# Side-chain substitutions in a minibinder against ZnuC

The target is bacterial ZnuC, the ATP-binding protein of a zinc importer. The site spans helices, a strand and loops, and offers nonpolar side chains alongside accessible backbone groups.

Target sequence: MSVKKHENAGSGCSGACCLKVADLSVSLGEQTILEHVSFHLHCGEITALIGPNGAGKSTLFRTILGQLPHAGTIDFQQAGGRRTRPLIGYVPQSPSFDRGDPVSVLDLFVSAIDAWPVFLPAPKKVRARVAACLERVHAESLIDKRIGSLSGGELQRVLLAMALEPVPHILILDEPLSGVDIEGEKQLLDMLDEVRRSYDLSILLSTHDFATLEEYADKVILLQSGVLKAGTPAEVLSSPEFQEVFHLSLGRGRG

Starting binder, 65 residues: SEERRRARQREIRAAISEMWRLVPAGEAERVSFEEITALLRDPDVDLELRQRGTNLFISVLVARR

This is the structural model for those sequences.
């Protein structure tokens, strides 16, 4: 019942801003990892991808990012129905950092975004641009900090700021809540809600934390090689498919 | 020309894809940030290629820990 994304031109995804994954299958060597996966992502929506370890979540992300060959199709339509190649931002699952790496946040941005030689002082215009990117995620105070000194939540904000420049159509986050305490999880989810609204972008994230899904996600996809169930968080989390998958992971699901 | 520009863009995309194959293979140490940055300095880089390069940069950063 949340505000529906405006289906800009009609029913389904016709004319709407939408990533369409149809009948997607992916094998790594002789092993089939994804089978006949179909779903849609709409701009402005948060979609959560859940499933047990080994369900194919990372393979799905890599395939959408264009890193893996696949059967089936992945098509993007902007509003008005024009098919284009989408801009996709990606934040991989990050470990906790505690290294004494001398590289600063500014240095990383300069290298990744402006292609400026790291060994030269950054011009005022470059620094200002980096500060603006960090302001999108309320992290401008981190600009001179060393990467190794950042908390897990601070690092996630820096990586998110990098993935938002240029602003994407689709933002993919792999386990973004892993390694973040409860307060940091809430702050990150509030940030993602703000970002998707501010830029009308689609967010696809993976998570093993089901407690917050109804608060933030518009849709949930339960993956185990194929799509076992998709719908609202309430529909998926109460489904027999969800109970079977996660009960079997913890022992005798029917018993 | 437009043909030369698009051919260069395909070369850059292929180079980024090759570097990306090293990350999940546990060979992220073989991808230098300088090489990524050098590709992104190319005047033929459009927004889509820039984002691919940034995604690679972030992935290498995280994988190297």
């Amino acid at each position: 019942m949340s505000v529906k994304k405006h289906e800009n031109a009609g029913s389904g995804c016709s004319g709407a801003c939408c990533l369409k994954v149809a009948d997607l299958s992916v094998s790594l060597g002789e092993q089939t990892i994804l089978e006949h996966v179909s779903f849609h992502l709409h701009c402005g929506e948060i979609t959560a991808l859940i499933g047990p370890n080994g369900a194919g979540k990372s393979t799905l992300f890599r395939t959408i990012l264009g890193q893996l060959p696949h059967a089936g199709t992945i098509d993007f339509q902007q509003a008005g129905g024009r098919r284009t190649r989408p801009l996709i931002g990606y934040v991989p699952q990050s470990p906790s950092f505690d290294r004494g790496d001398p590289v600063s946040v500014l240095d990383l941005f300069v290298s990744a975004i402006d292609a400026w030689p790291v060994f030269l002082p950054a011009p005022k215009k470059v620094r200002a641009r980096v500060a603006a990117c960090l302001e999108r995620v309320h992290a401008e105070s981190l600009i001179d900090k060393r990467i190794g000194s950042l908390s897990g939540g601070e690092l996630q904000r820096v990586l998110l700021a990098m993935a938002l420049e240029p602003v994407p159509h689709i933002l993919i986050l792999d386990e973004p809540l892993s390694g973040v305490d409860i307060e940091g999880e809430k702050q990150l989810l509030d940030m993602l809600d703000e970002v998707r609204r501010s830029y009308d972008l689609s967010i696809l994230l993976s998570t093993h934390d089901f407690a917050t899904l109804e608060e933030y996600a518009d849709k949930v996809i339960l993956l185990q090689s194929g799509v076992l169930k998709a719908g609202t968080p309430a529909e998926v989390l109460s489904s027999p498919e969800f109970q079977e998958v996660f009960h079997l992971s913890l022992g005798r699901g029917r018993g | 020309s437009e043909e030369r520009r698009r051919a260069r863009q395909r070369e850059i995309r292929a180079a980024i894809s090759e570097m990306w194959r090293l990350v999940p293979a546990g060979e992220a140490e073989r991808v230098s940030f300088e090489e990524i940055t050098a590709l992104l300095r190319d005047p033929d880089v459009d927004l889509e290629l820039r984002q691919r390069g940034t995604n690679l940069f972030i992935s290498v950063l995280v994988a190297r820990r």

All structures and binding effects here are computed, not measured. Each round modifies the current lead, the best design so far, beginning with the starting binder.

1. The combination of W20M and P24F greatly diminishes predicted affinity. In the lead's first helix, W20 rests against target Q67 and Y90, and P24 against target R62. The variant cannot be placed reliably on the target, so its contacts offer no explanation, and neither substitution can be singled out. The lead stays.

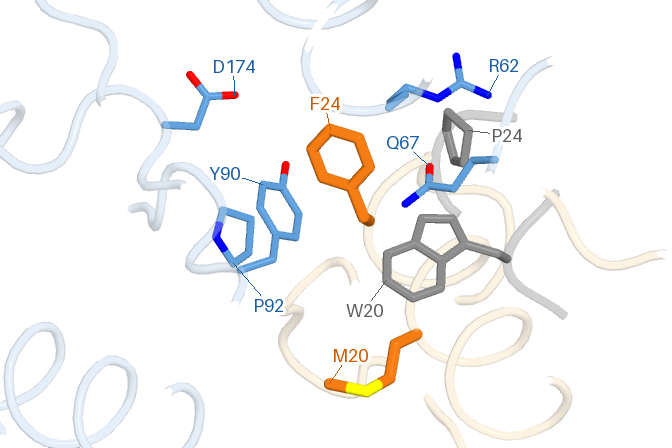
W20M and P24F overlaid on the lead's pose near target R62, Q67 and Y90, with old side chains gray, new ones orange and target residues blue. In every panel, a dashed line is a polar contact in that particular model; some don't hold up in repeat predictions, and the text doesn't count them.

2. Binding after R50N is predicted to fall sharply. R50, in the binder's third helix, hydrogen-bonds to the backbone of target I113. Asparagine can also donate a hydrogen bond, but is probably too short to reach this partner. No dependable complex emerges, and R50 is kept.

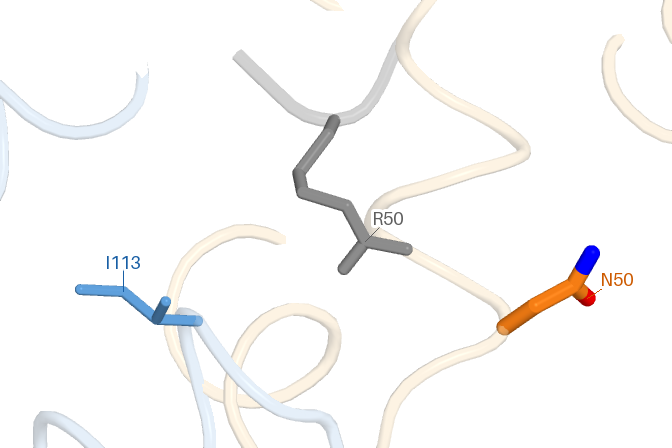
R50N overlaid on the lead's pose beside target I113.

3. R13Q with L61V would, on this prediction, make binding much weaker. Binder R13, in the first helix, lies near the like-charged target R85, while binder L61, in the third, meets target L108. Glutamine should ease repulsion, whereas valine shortens the nonpolar reach and suits helices less well. Valine is thus a plausible cause, but the effects are not separated and the variant's position is uncertain. Both are dropped.

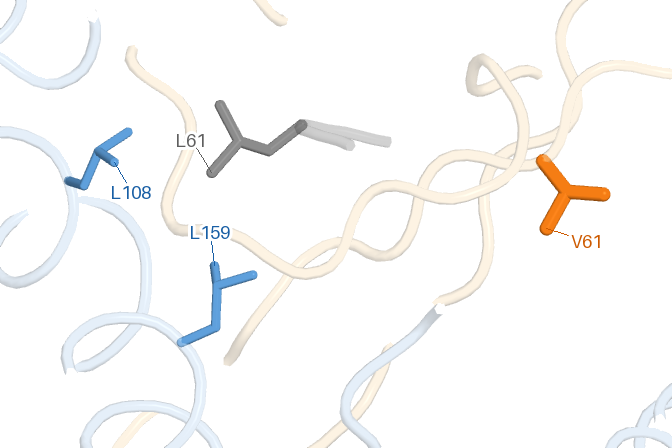
L61V overlaid on the lead's pose near target L108 and L159.

4. As a result of S59Y, much of the computed affinity is lost. S59, in the binder's third helix, only grazes target Y90 and P92. Light contact need not mean spare room, and a tyrosine ring may crowd the interface, although no reliable structure confirms this. Serine stays.

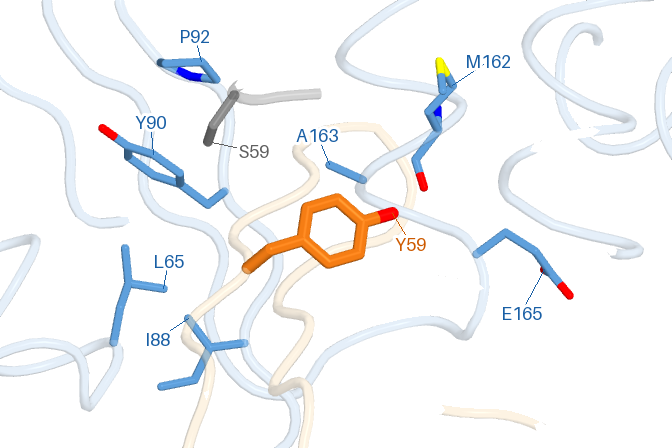
S59Y overlaid on the lead's pose near target Y90 and P92.

5. With Q51N and F57D, predicted affinity stands far below the current lead's. In the binder's third helix, Q51 lies against target L87, I88, G89 and P166 and hydrogen-bonds to the backbone of I88, A163 and P166. Binder F57 covers target L108, S111, A112 and M162. Asparagine shortens the amide's reach, and aspartate brings charge to a largely nonpolar patch. Either could explain the lack of a settled binding mode, and neither is kept.

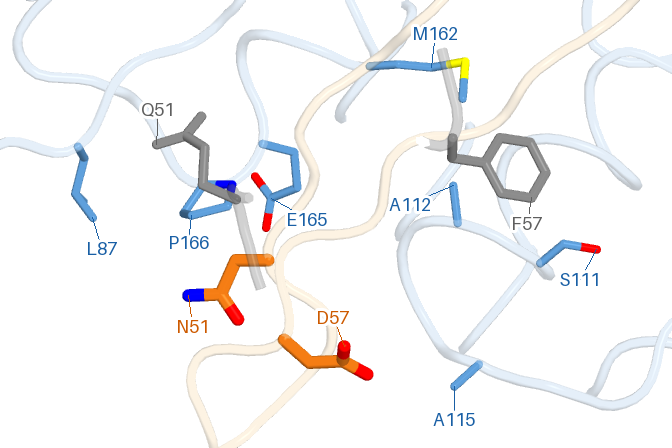
Q51N and F57D overlaid on the lead's pose near target L87, A112, M162 and P166.

6. Binding after R50W is expected to be greatly reduced, with no well-defined complex. As in round 2, the arginine that bonds to the backbone of target I113 is removed. Since both a small amide and a large ring fare poorly, this position appears to need a long, flexible donor, or perhaps the positive charge. The lead is unchanged.

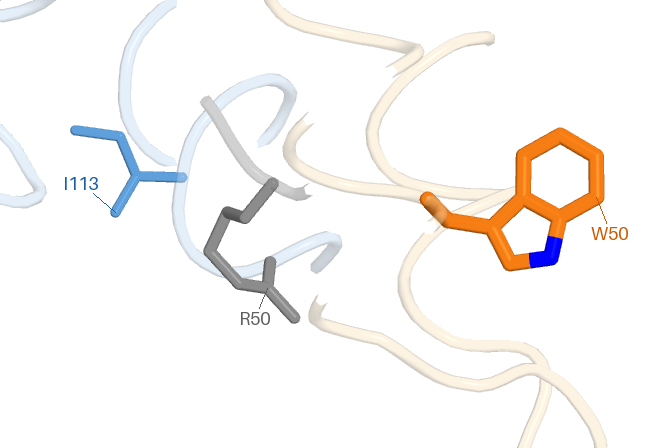
R50W overlaid on the lead's pose beside target I113.

7. E48Q with V62L would make modelled binding far weaker. Near opposite ends of the binder's third helix, E48 contacts target R85 and L87, and V62 contacts target P92 and S94. Glutamine gives up a negative charge beside an arginine, and leucine may be too bulky against the target loop. Without a trustworthy placement, these remain untested explanations. The pair is discarded.

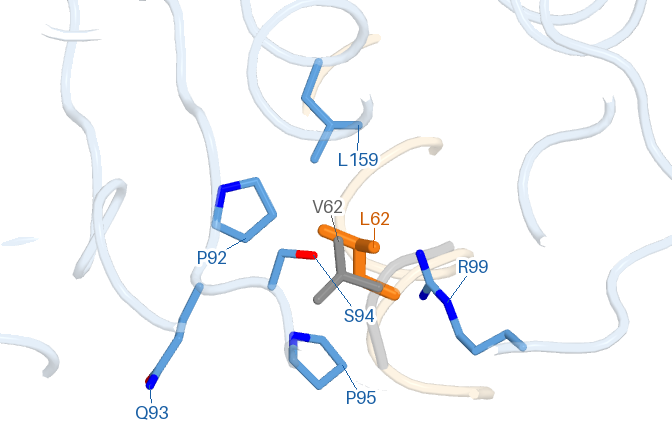
V62L beside target P92, Q93, S94 and P95.

8. W20Y and N55Y together cost a large share of predicted affinity. N55, in the binder's third helix, hydrogen-bonds to the backbone of target I88 and Y90 and fits against G89 and Y90. Its compact amide can both donate and accept, a pairing with the strand that tyrosine is unlikely to reproduce. The smaller ring at binder position 20 may also disturb contact with target Q67 and Y90. The variant's contacts are unresolved, and the lead stays.

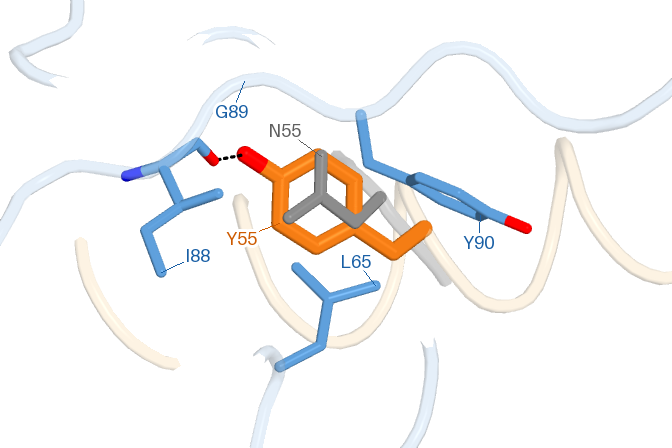
N55Y beside target L65, I88, G89 and Y90.

9. Q51K leaves computed affinity severely diminished, with no convincing bound arrangement. This round isolates binder Q51, whose amide bonds to the backbone of target I88, A163 and P166. Lysine has a different bonding geometry and would probably pay a penalty for burying its charge. Glutamine is retained.

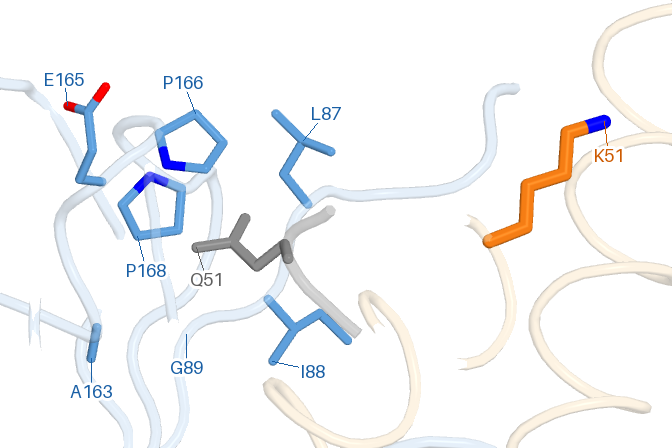
Q51K overlaid on the lead's pose near target I88, A163 and P166.

10. Binding after E48N and Q51W drops steeply in the prediction. Asparagine removes length and charge beside target R85 and L87, while tryptophan may not fit where glutamine sits between target I88 and P166. The variant has no secure placement, and the two contributions cannot be separated. Neither is carried forward.

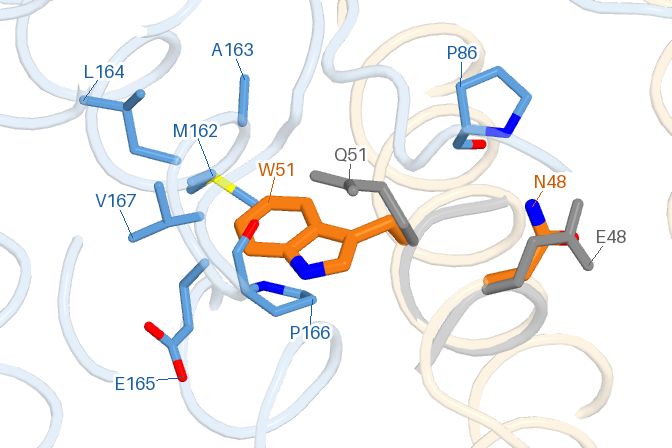
Q51W and E48N overlaid on the lead's pose near target P86, A163 and P166.

11. On this prediction, V31I would make binding about the same. The position lies in a binder loop, and neither side chain makes lasting contact with the target. A conservative change away from the interface plausibly has little to act on. The current lead keeps valine.

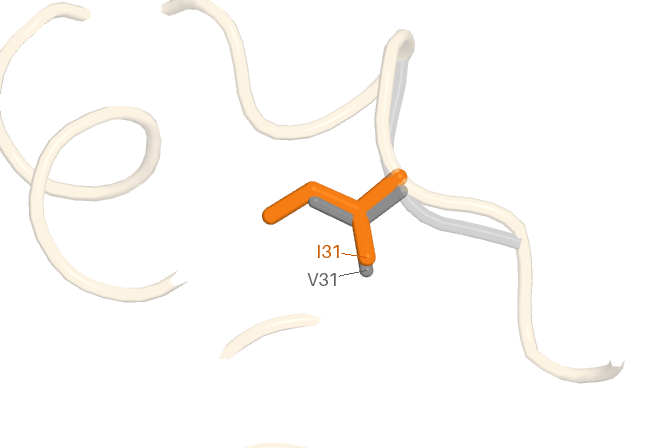
V31I in the binder, with no target residue near enough to draw.

12. As a result of R41L and T54A, predicted affinity is largely lost. R41, in the binder's second helix, touches target A115 and bonds to its backbone. T54, in the binder's third helix, bonds to the backbone of target A112. Neither new side chain can form hydrogen bonds, which may explain why no clear complex results, though their individual costs are unknown. Both are rejected.

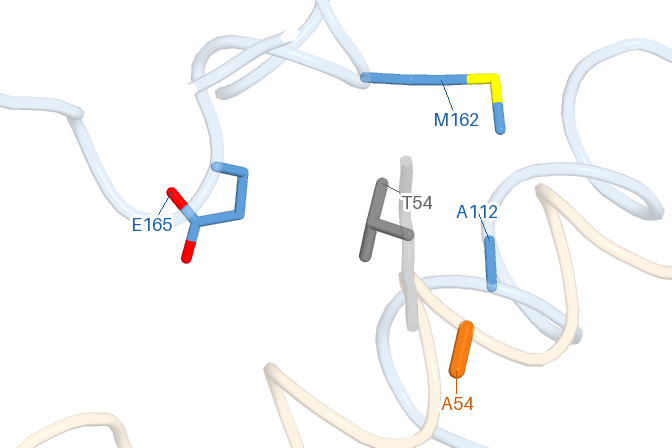
T54A overlaid on the lead's pose near target A112, M162 and E165.

13. With P24F and R65S, predicted affinity improves over the current lead. Binder F24 keeps proline's contact with target R62 and also reaches Q67. At the binder's C-terminus, S65 still touches target F97, but gives up arginine's contact with target P95 and a backbone hydrogen bond to R99. The like-charge approach of binder R52 to target R85 also disappears. The broader aromatic surface may help, but neither substitution is tested alone. This variant becomes the lead.

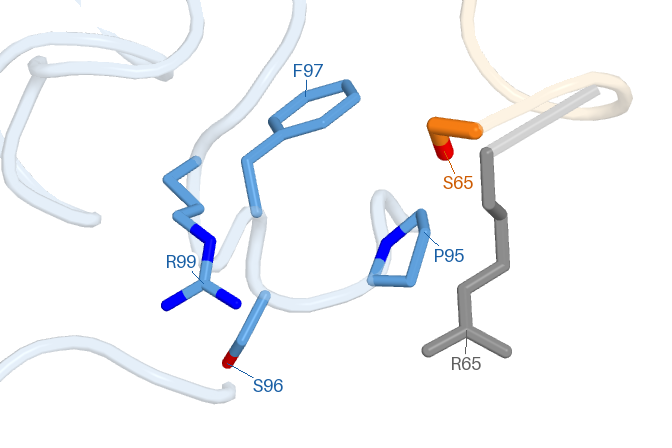
R65S beside target P95, S96, F97 and R99.

14. Binding after R21N is predicted to improve. Neither arginine nor asparagine at this position in the binder's first helix holds a steady contact with the target, so the contacts do not explain the gain. N21 joins F24 and S65 in the current lead.

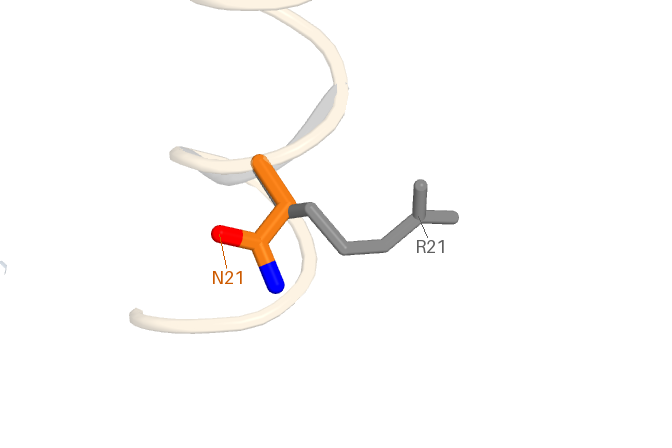
R21N in the binder, with no target residue near enough to draw.

15. L61P with V62A would make computed binding much weaker. Binder L61 and V62 supply nonpolar contacts near target L108 and P92, respectively. Proline lacks the backbone NH that a helix uses for hydrogen bonding, and alanine offers less packing surface. Either may loosen the end of the third helix, though the variant cannot be positioned with confidence. The lead stays.

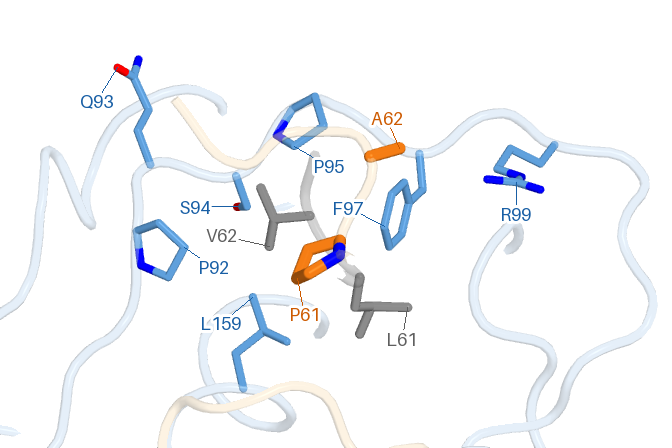
V62A and L61P overlaid on the lead's pose near target P92, S94 and F97.

16. As a result of Q51M, predicted affinity is neither appreciably gained nor lost. In the current lead, Q51 rests on target L87 and I88 without its earlier hydrogen bonds, and methionine instead meets target I88, G89 and P166. Taken with the lysine result and the paired asparagine and tryptophan substitutions, this suggests that a neutral, flexible side chain of similar length matters more than the amide. The lead keeps Q51.

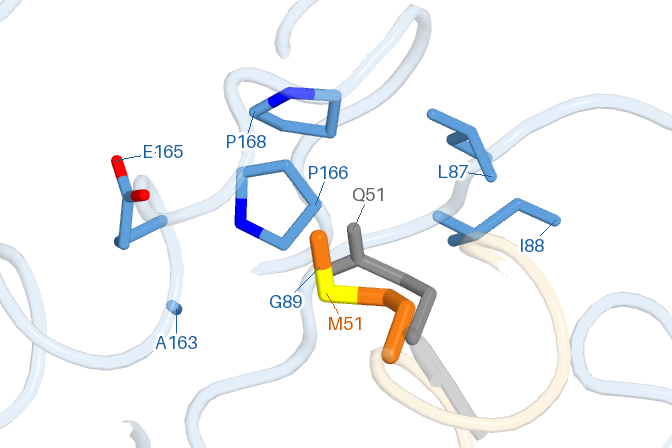
Q51M beside target L87, I88, G89 and P166.

17. With W20M and S65G, modelled affinity improves, and both are carried forward. Binder M20 keeps contact with target Q67 but not Y90, and binder G65 only brushes target S96 and F97, where serine rested against F97. Meanwhile, binder S17 and N21 gain hydrogen bonds to target Q67. The slimmer methionine may let the first helix settle around that glutamine, although glycine's contribution is not isolated. M20 and F24 fare poorly together in round 1, so their effect appears to depend on the changes at binder positions 21 and 65.

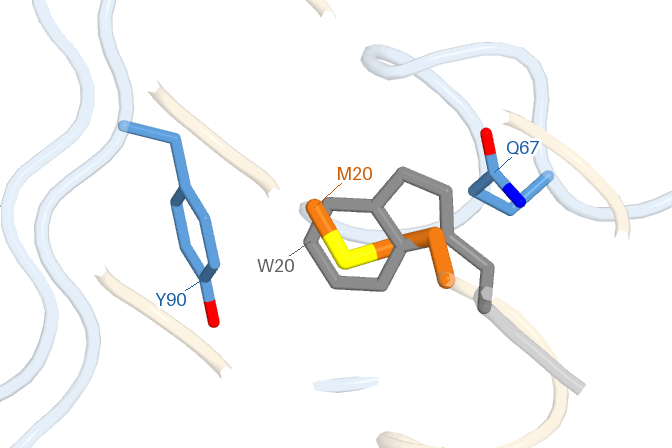
W20M beside target Q67 and Y90.

The best design is that of round 17. It carries W20M, R21N, P24F and R65G relative to the start, and is predicted to bind far better, with a confidently modelled interface.

Final sequence: SEERRRARQREIRAAISEMMNLVFAGEAERVSFEEITALLRDPDVDLELRQRGTNLFISVLVARG

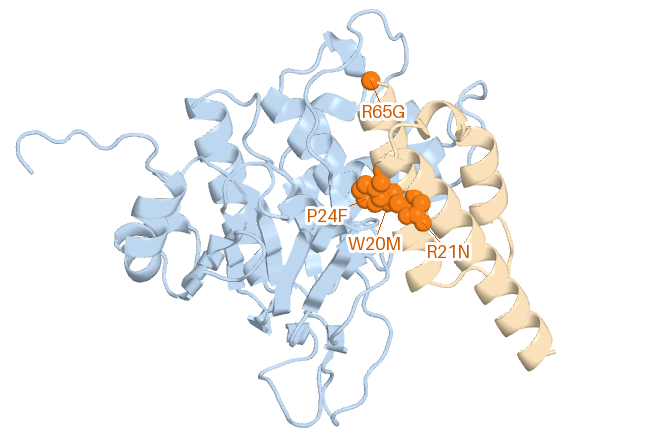
The final complex, with the target pale blue, the binder pale orange and side chains that differ from the start as orange spheres.

The predictions favor a binder whose third helix carries the interface. Nonpolar F57, I58, L61 and V62 cover the target surface around P92, F97, L108 and M162. A compact amide at binder position 55 pairs with the target strand, and binder R41 and R50 reach the backbone of target A115 and I113. Binder position 51 accepts glutamine or methionine. In the first helix, the favored arrangement surrounds target Q67 with packing from M20 and F24 and hydrogen bonds from S17 and N21, in a design ending in glycine.

The predictions disfavor asparagine or tryptophan at binder position 50, lysine at 51 and tyrosine at 59. Paired substitutions also caution, less conclusively, against charge at binder position 57, added bulk at 55, loss of the acid at 48, and changes of shape at 61 and 62.